# Reading a minibinder's interface with a DUF523 protein

The starting design is a 68-residue minibinder that lays two helices against a largely helical, lysine-rich face of its target, a DUF523 domain-containing protein from an Omnitrophica bacterium. All structures and outcomes here are computed, and none has been checked by experiment.

Target sequence: MGREVLVSACLLGRNCRFDGKSRLNKSLIKFLKKNGFIPLGVCPEESGGLKGKRGPFEFKGKAKQILEKKGEVKDSQGRVFTSYFLKGAYKVLALAKKKKIEIAILKSRSPSCSPDYIYDGTFKKVIKKGLGVSAYLLKKNTIKIFSESNYKLIKSESRSSKKGTKRCSRH

Starting design: SFKFEMSEEDFEEFIEDLAEMFKEMMSENDSEETREIIIDVLRDFFPPEDVPEILKRMNREFLLYLLQ

This is the structural model for those sequences.
């Protein structure tokens, strides 16, 4: 059987983005099929209870601060949506734990998903290095995160045996 | 009422993983919102009527914590 990997649902063609659109990536889908990966689509914003056209959302500072409730995720009108992002991030992590997921391929520039760059919280289209809230939580929990720009690197990631990857290294 | 579509070993591992996740959540932010998120996460995987027993299997103190 193939190896399950988490994938941002919009990259799989789901219309789950804040603008109601997708970011279908046919090359990613073909690559996963060719290499024996089975995509498990997730949208942390929808998992947290946000549906339909909404946002856009940004936050200042780092995802860690959001998880520690030391910062807020807002829309451009200043309305606070932090709880939806936290809820979604933990639901996605719980699913990843249930499915023993080791790899996630996530949409860049998303305040939930991004594995590399986020908007800086000014709503002025300024990007910075940083992780989305869900991406940070996944990475903190030893899940390797990749983007639509570098997902081909997952071919070199070692597969875990069902027993060989349950390590005693719990530090 | 703990009949799940997974092995006993996989189920126990999942429960253990959830317990560790909840412990970290509580240590990072011990708040009513954290309790609500924990319950909401559990409801993704377990019927509401099973949630108290699942919490007891994890740690009796989680059940007391969530009743605050």

The binder's first helix sets F14, L18, M21 and M25 along a target strip that includes Y90, L93, A94 and K98. Its second helix brings I37, V41 and F45 to the same region. Around them, acidic binder residues pair with the target's K69, K91, K100 and K140.

Every substitution below is in the binder. Each mutant is made from, and compared with, the reference, meaning the best design so far.

## The middle of the interface

What does M21K do, midway along the first helix?

Result: The modelled interaction gets much weaker. M21 lies against the target's Y90 and L93, whereas the lysine mutant cannot be placed with confidence. A charge is probably costly on this nonpolar patch.

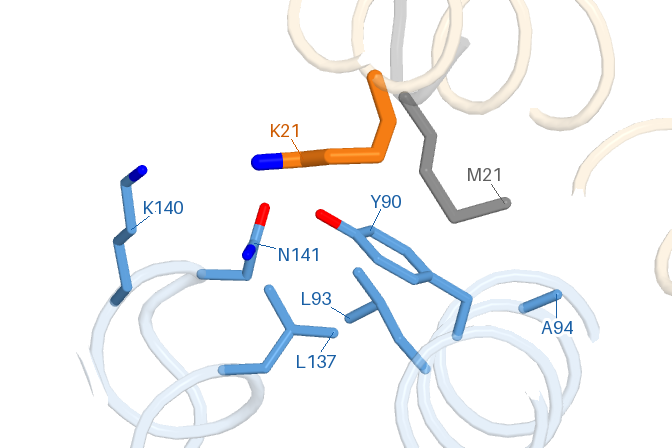
M21K beside the target's Y90, L93 and A94, with the old side chain gray, the new one orange and target residues blue. These views use one predicted model apiece and draw its polar contacts as dashes; the text counts only contacts that most of the models share.

How does D44Q, on the second helix, fare?

Result: Computed binding drops sharply. D44 rests against the target's K91 and forms a salt bridge with it. Glutamine is longer and neutral, so it cannot keep that charge pair, a likely reason why no reliable arrangement of the complex emerges.

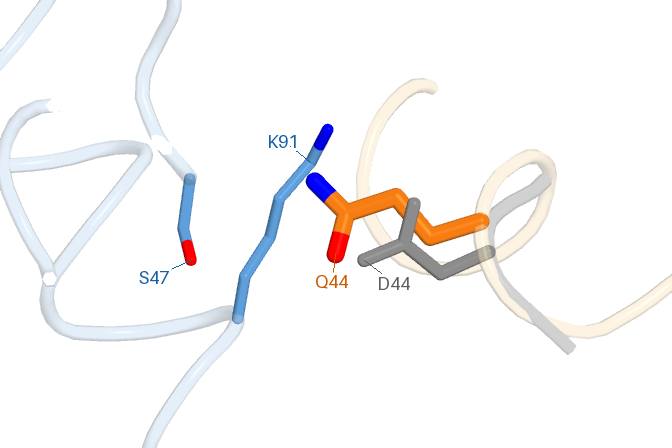
D44Q laid onto the earlier design's pose, near the target's S47 and K91.

## Along the first helix

What follows from E28F, at the end of the first helix?

Result: The mutant is predicted to bind more tightly and becomes the reference. E28 formed a salt bridge with the target's K140, while phenylalanine nestles against L67, E68 and K140. Covering a leucine and the carbon portions of charged side chains seems worth more than the ion pair. Elsewhere, binder M6 and M21 pick up the target's K98 and A94 respectively, and binder V41 loses K91.

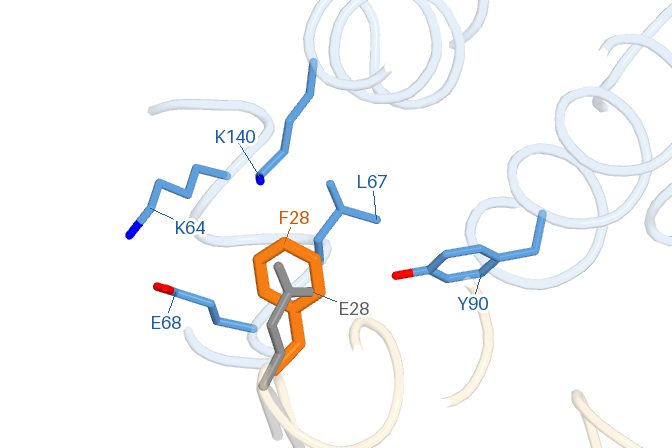
E28F among the target's L67, E68 and K140.

And F14L, earlier in that helix?

Result: Computed binding goes down. Both side chains touch the target's K98, and binder V41 regains K91, so the contacts alone do not explain the decline. Leucine may cover the lysine's carbon chain less well than a flat ring does.

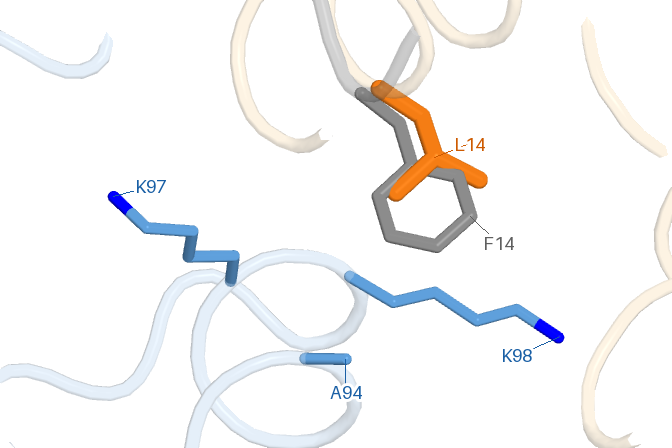
F14L with the target's A94, K97 and K98.

## Positions on both helices

What happens with F45W, on the second helix?

Result: The mutant is predicted to bind far more weakly. F45 fits against the target's A94, L95 and K98, but with tryptophan there is no dependable placement. The larger ring system may be too bulky for the space.

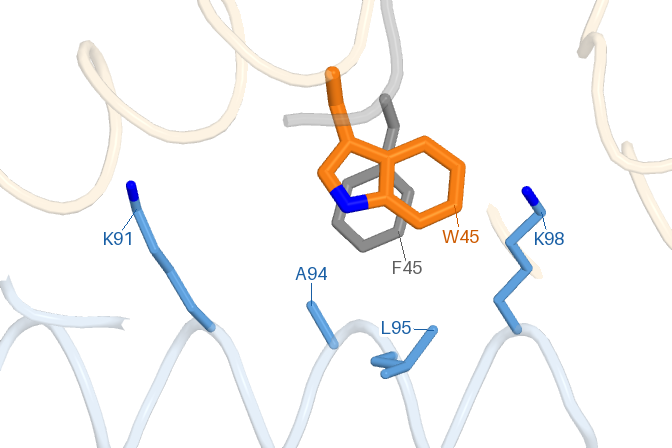
F45W laid onto the earlier design's pose, by the target's A94, L95 and K98.

Where does E24F, a helical turn before F28, take the design?

Result: The modelled interaction gets weaker. In the reference, E24 lies along the target's K140 and forms a salt bridge with it. Phenylalanine touches K140 and L137, and binder V41 regains K91, yet this apparently fails to make up for losing a polar group here.

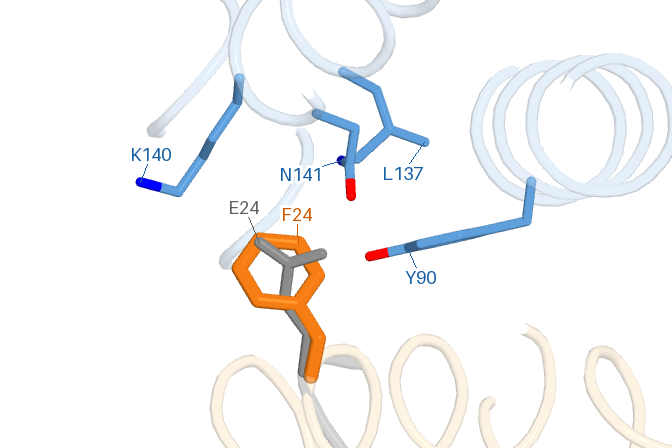
E24F near the target's L137, K140 and N141.

What about V41Y, on the second helix?

Result: Computed binding falls steeply. V41 sits against the target's Y90, and the tyrosine mutant has no trustworthy position on the target. A long aromatic side chain plausibly holds the helices apart where compact valine lets them meet.

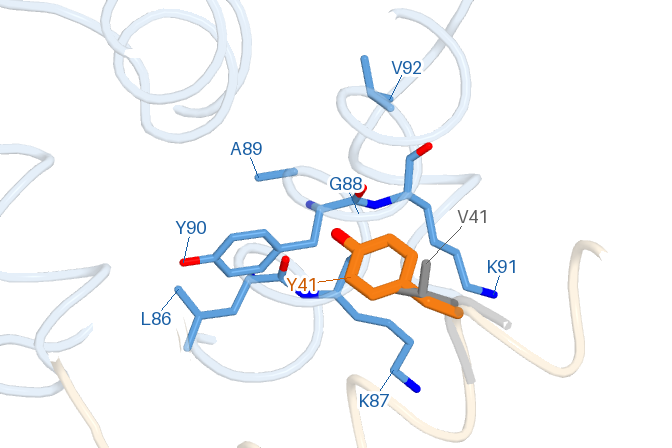
V41Y laid onto the earlier design's pose, facing the target's K87, Y90 and K91.

## The first helix and its flanking loops

What comes of E9R, a charge reversal early in the first helix?

Result: Predicted binding is about the same, and the reference stands. Neither glutamate nor arginine keeps a steady contact with the target, which probably explains the indifference.

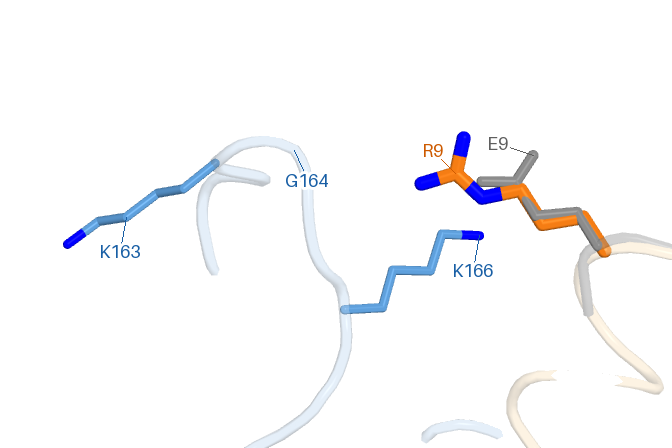
E9R with the target's K163, G164 and K166.

How does M21R compare with the reference?

Result: This mutant is predicted to bind more weakly. Methionine now touches the target's Y90, L93 and A94. Arginine keeps Y90 and L93, loses A94 and hydrogen-bonds to N141, while binder I37 and V41 gain L86 and K91 respectively. As with lysine, a charge on this patch seems to carry a cost, which the new contacts do not repay.

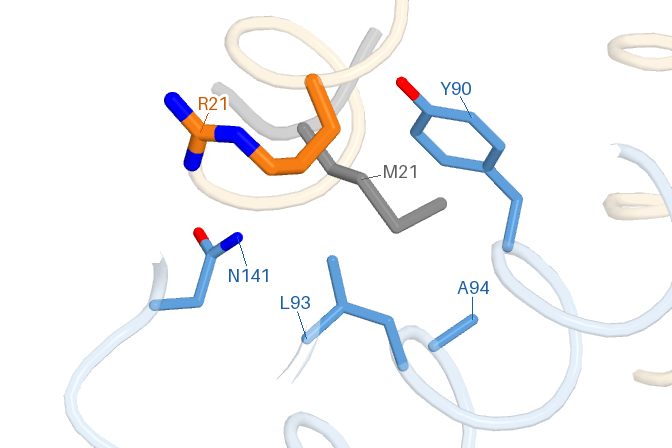
M21R among the target's Y90, L93, A94 and N141.

What is the effect of N29A, in the loop after the first helix?

Result: Computed binding holds roughly level, so the reference keeps N29. Alanine touches the target's K69 as asparagine did, and binder V41 regains K91. The amide appears to add little.

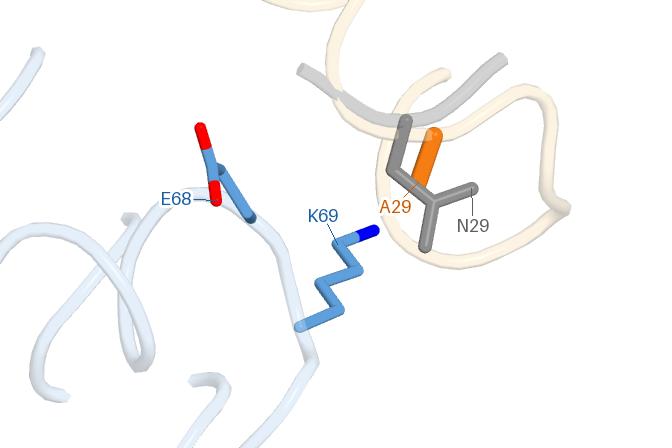
N29A next to the target's E68 and K69.

What does E24Q, which exchanges an acid for its amide, bring?

Result: The modelled interaction gets stronger, and this mutant, carrying E28F and E24Q, is the new reference. Glutamine gives up the salt bridge with the target's K140 but still lies along that lysine and adds a hydrogen bond to N141. Binder N29 also reaches the target's E68, while binder M6 leaves K98. Phenylalanine lost the same salt bridge and did worse, which suggests that the amide's hydrogen bond makes the difference.

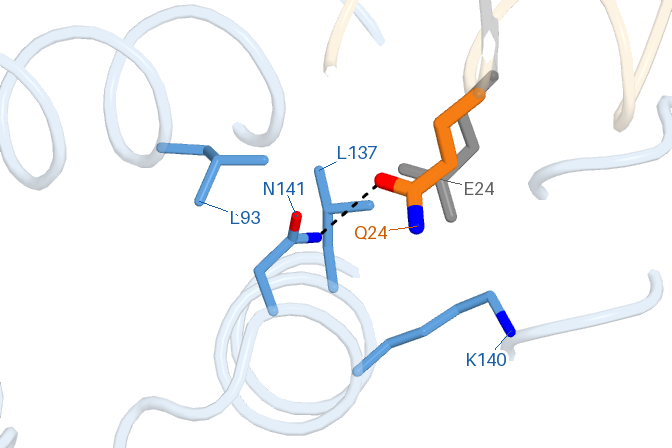
E24Q with the target's K140 and N141.

What does M21I do to the prediction?

Result: Computed binding hardly moves, and methionine stays. Isoleucine meets the same target residues, Y90, L93 and A94. Binder M6 regains K98, while binder F14 loses K97, L18 loses A94 and D40 loses its salt bridge to K87. Set beside lysine and arginine, this suggests that nonpolar character matters more here than exact shape.

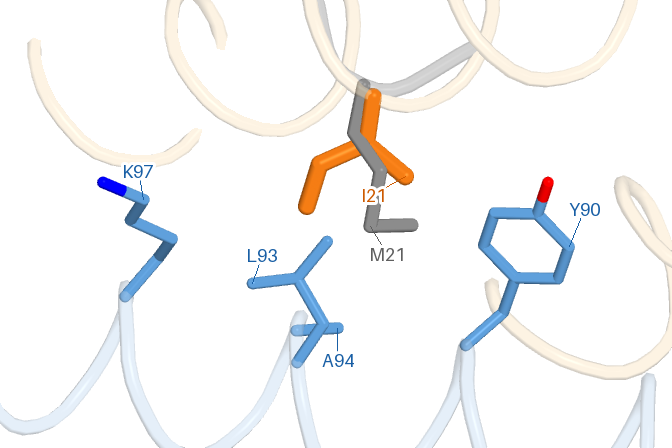
M21I against the target's Y90, L93 and A94.

And K3G, near the binder's amino terminus?

Result: The modelled interaction is essentially unchanged, and the substitution is not kept. This loop position makes no lasting target contact as either lysine or glycine.

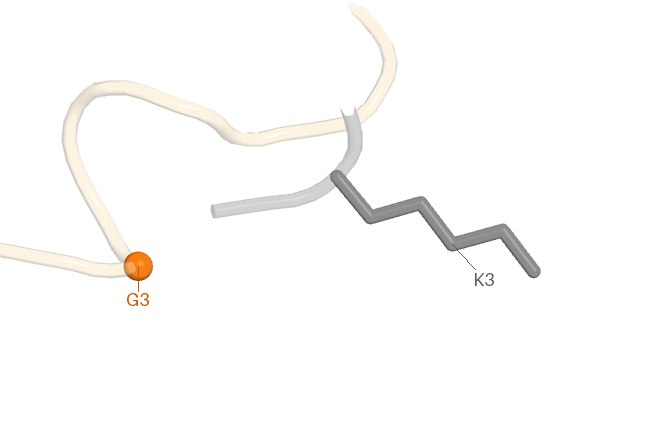
K3G with the old binder laid onto the new pose, and no target residue close enough to draw.

## Facing the target's lysines

How does F14L fare now that the reference carries Q24?

Result: The mutant is again predicted to bind more weakly. Here F14 spans the target's K97 and K98, whereas leucine reaches only K98, and binder N29 loses the target's E68. The shorter reach supports the idea that the ring's breadth matters.

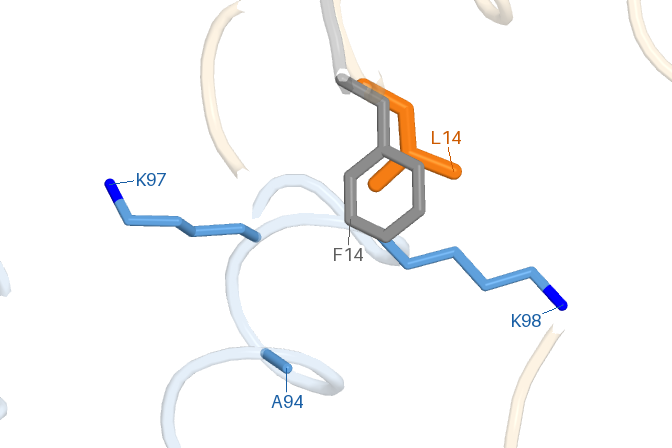
F14L beside the target's K97 and K98.

What happens with D44Y?

Result: The modelled interaction gets far weaker. Tyrosine still leans on the target's K91 but cannot form aspartate's salt bridge. The bridge from binder D40 to K87 goes too, as do the contacts of binder F14 with K97 and N29 with E68. With both glutamine and tyrosine faring so poorly, the negative charge is the likely missing ingredient.

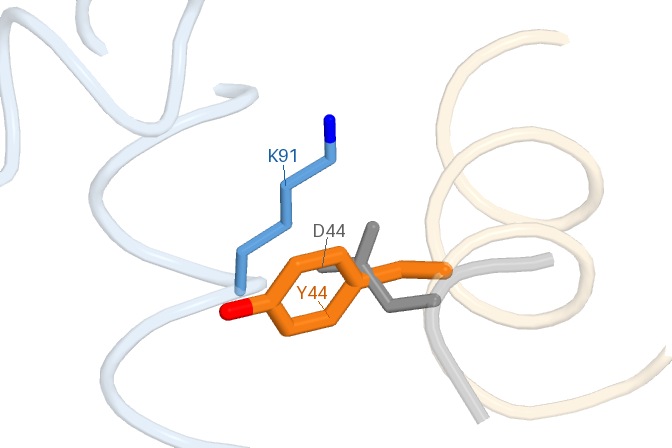
D44Y with the target's K91.

What about D10E, which lengthens an acid by one carbon?

Result: Predicted binding stays about where it was, so D10 remains. Aspartate forms a salt bridge with the target's K100, and glutamate only grazes that lysine. This peripheral pair seems to contribute little, perhaps because binder E13 also pairs with K100.

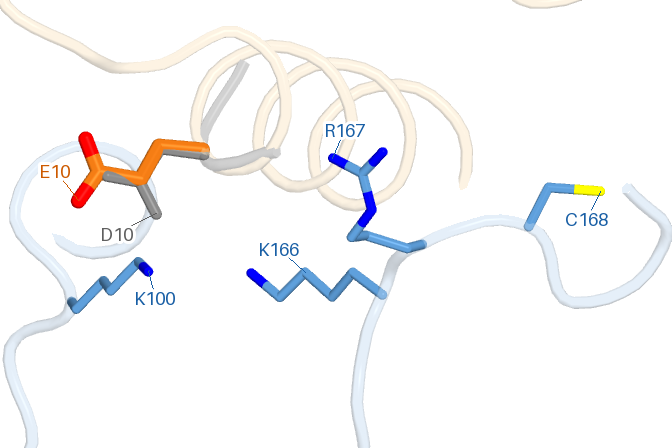
D10E near the target's K100, K166, R167 and C168.

Where does F14N lead?

Result: Computed binding goes down a long way. In place of a ring across the target's K97 and K98, asparagine just brushes K98. Binder M21 gains K97, but binder L18 loses A94 and D10 loses its bridge to K100. A small polar group evidently covers too little of this surface.

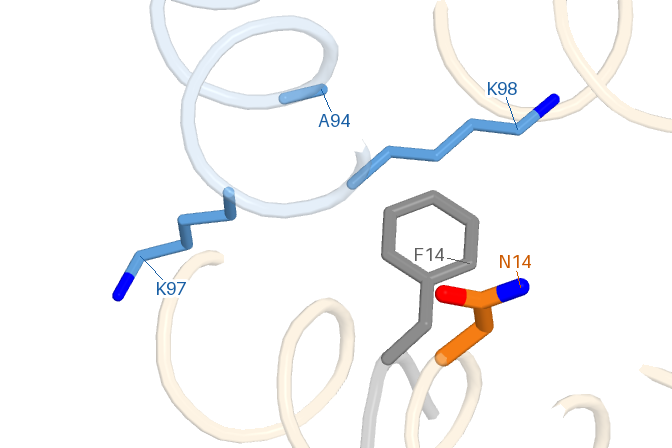
F14N with the target's A94, K97 and K98.

And F14G, which removes the side chain?

Result: The mutant is predicted to bind much more weakly. Glycine has no steady contact where phenylalanine met the target's K97 and K98. Binder M21 again gains K97, and D10 again loses K100. Glycine may also loosen the helix, but the trend through leucine, asparagine and glycine points to lost nonpolar surface.

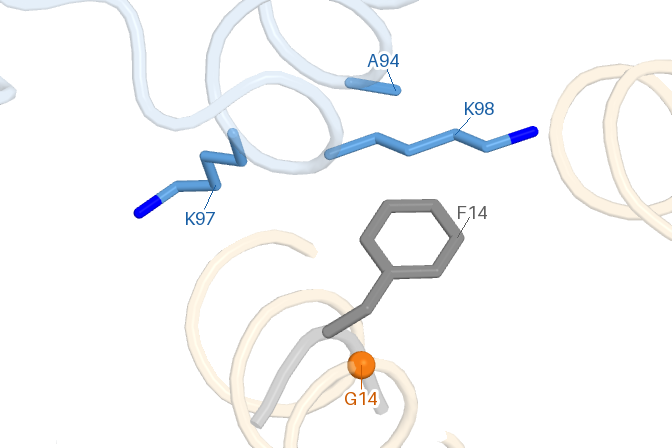
F14G with the target's A94, K97 and K98.

## The interface as a whole

The best design carries E24Q and E28F and is predicted to bind more tightly than the start, with a confidently modelled interface. In it, binder F28 also touches the target's Y136.

Final design: SFKFEMSEEDFEEFIEDLAEMFKQMMSFNDSEETREIIIDVLRDFFPPEDVPEILKRMNREFLLYLLQ

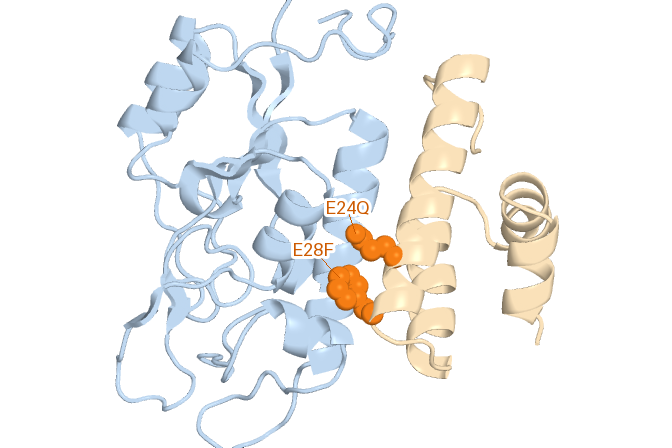
The final complex, with the target pale blue, the binder pale orange and the side chains that differ from the start as orange spheres.

For this target, the predictions favor a closely fitted nonpolar center: methionine or isoleucine at binder position 21 over the target's Y90, L93 and A94, compact valine at 41 against Y90, and phenylalanine at 45 by A94, L95 and K98. They also favor phenylalanine at 14, across the target's K97 and K98, and at 28, by L67, E68 and K140.

Among the binder's polar positions, they favor aspartate at 44 to pair with the target's K91, and glutamine at 24 to hydrogen-bond with N141. Binder positions 3, 9, 10 and 29 tolerate the substitutions tried. The changes to avoid, by these predictions, are a positive charge at 21, extra bulk at 41 or 45, a smaller side chain at 14, phenylalanine at 24 and loss of the acid at 44.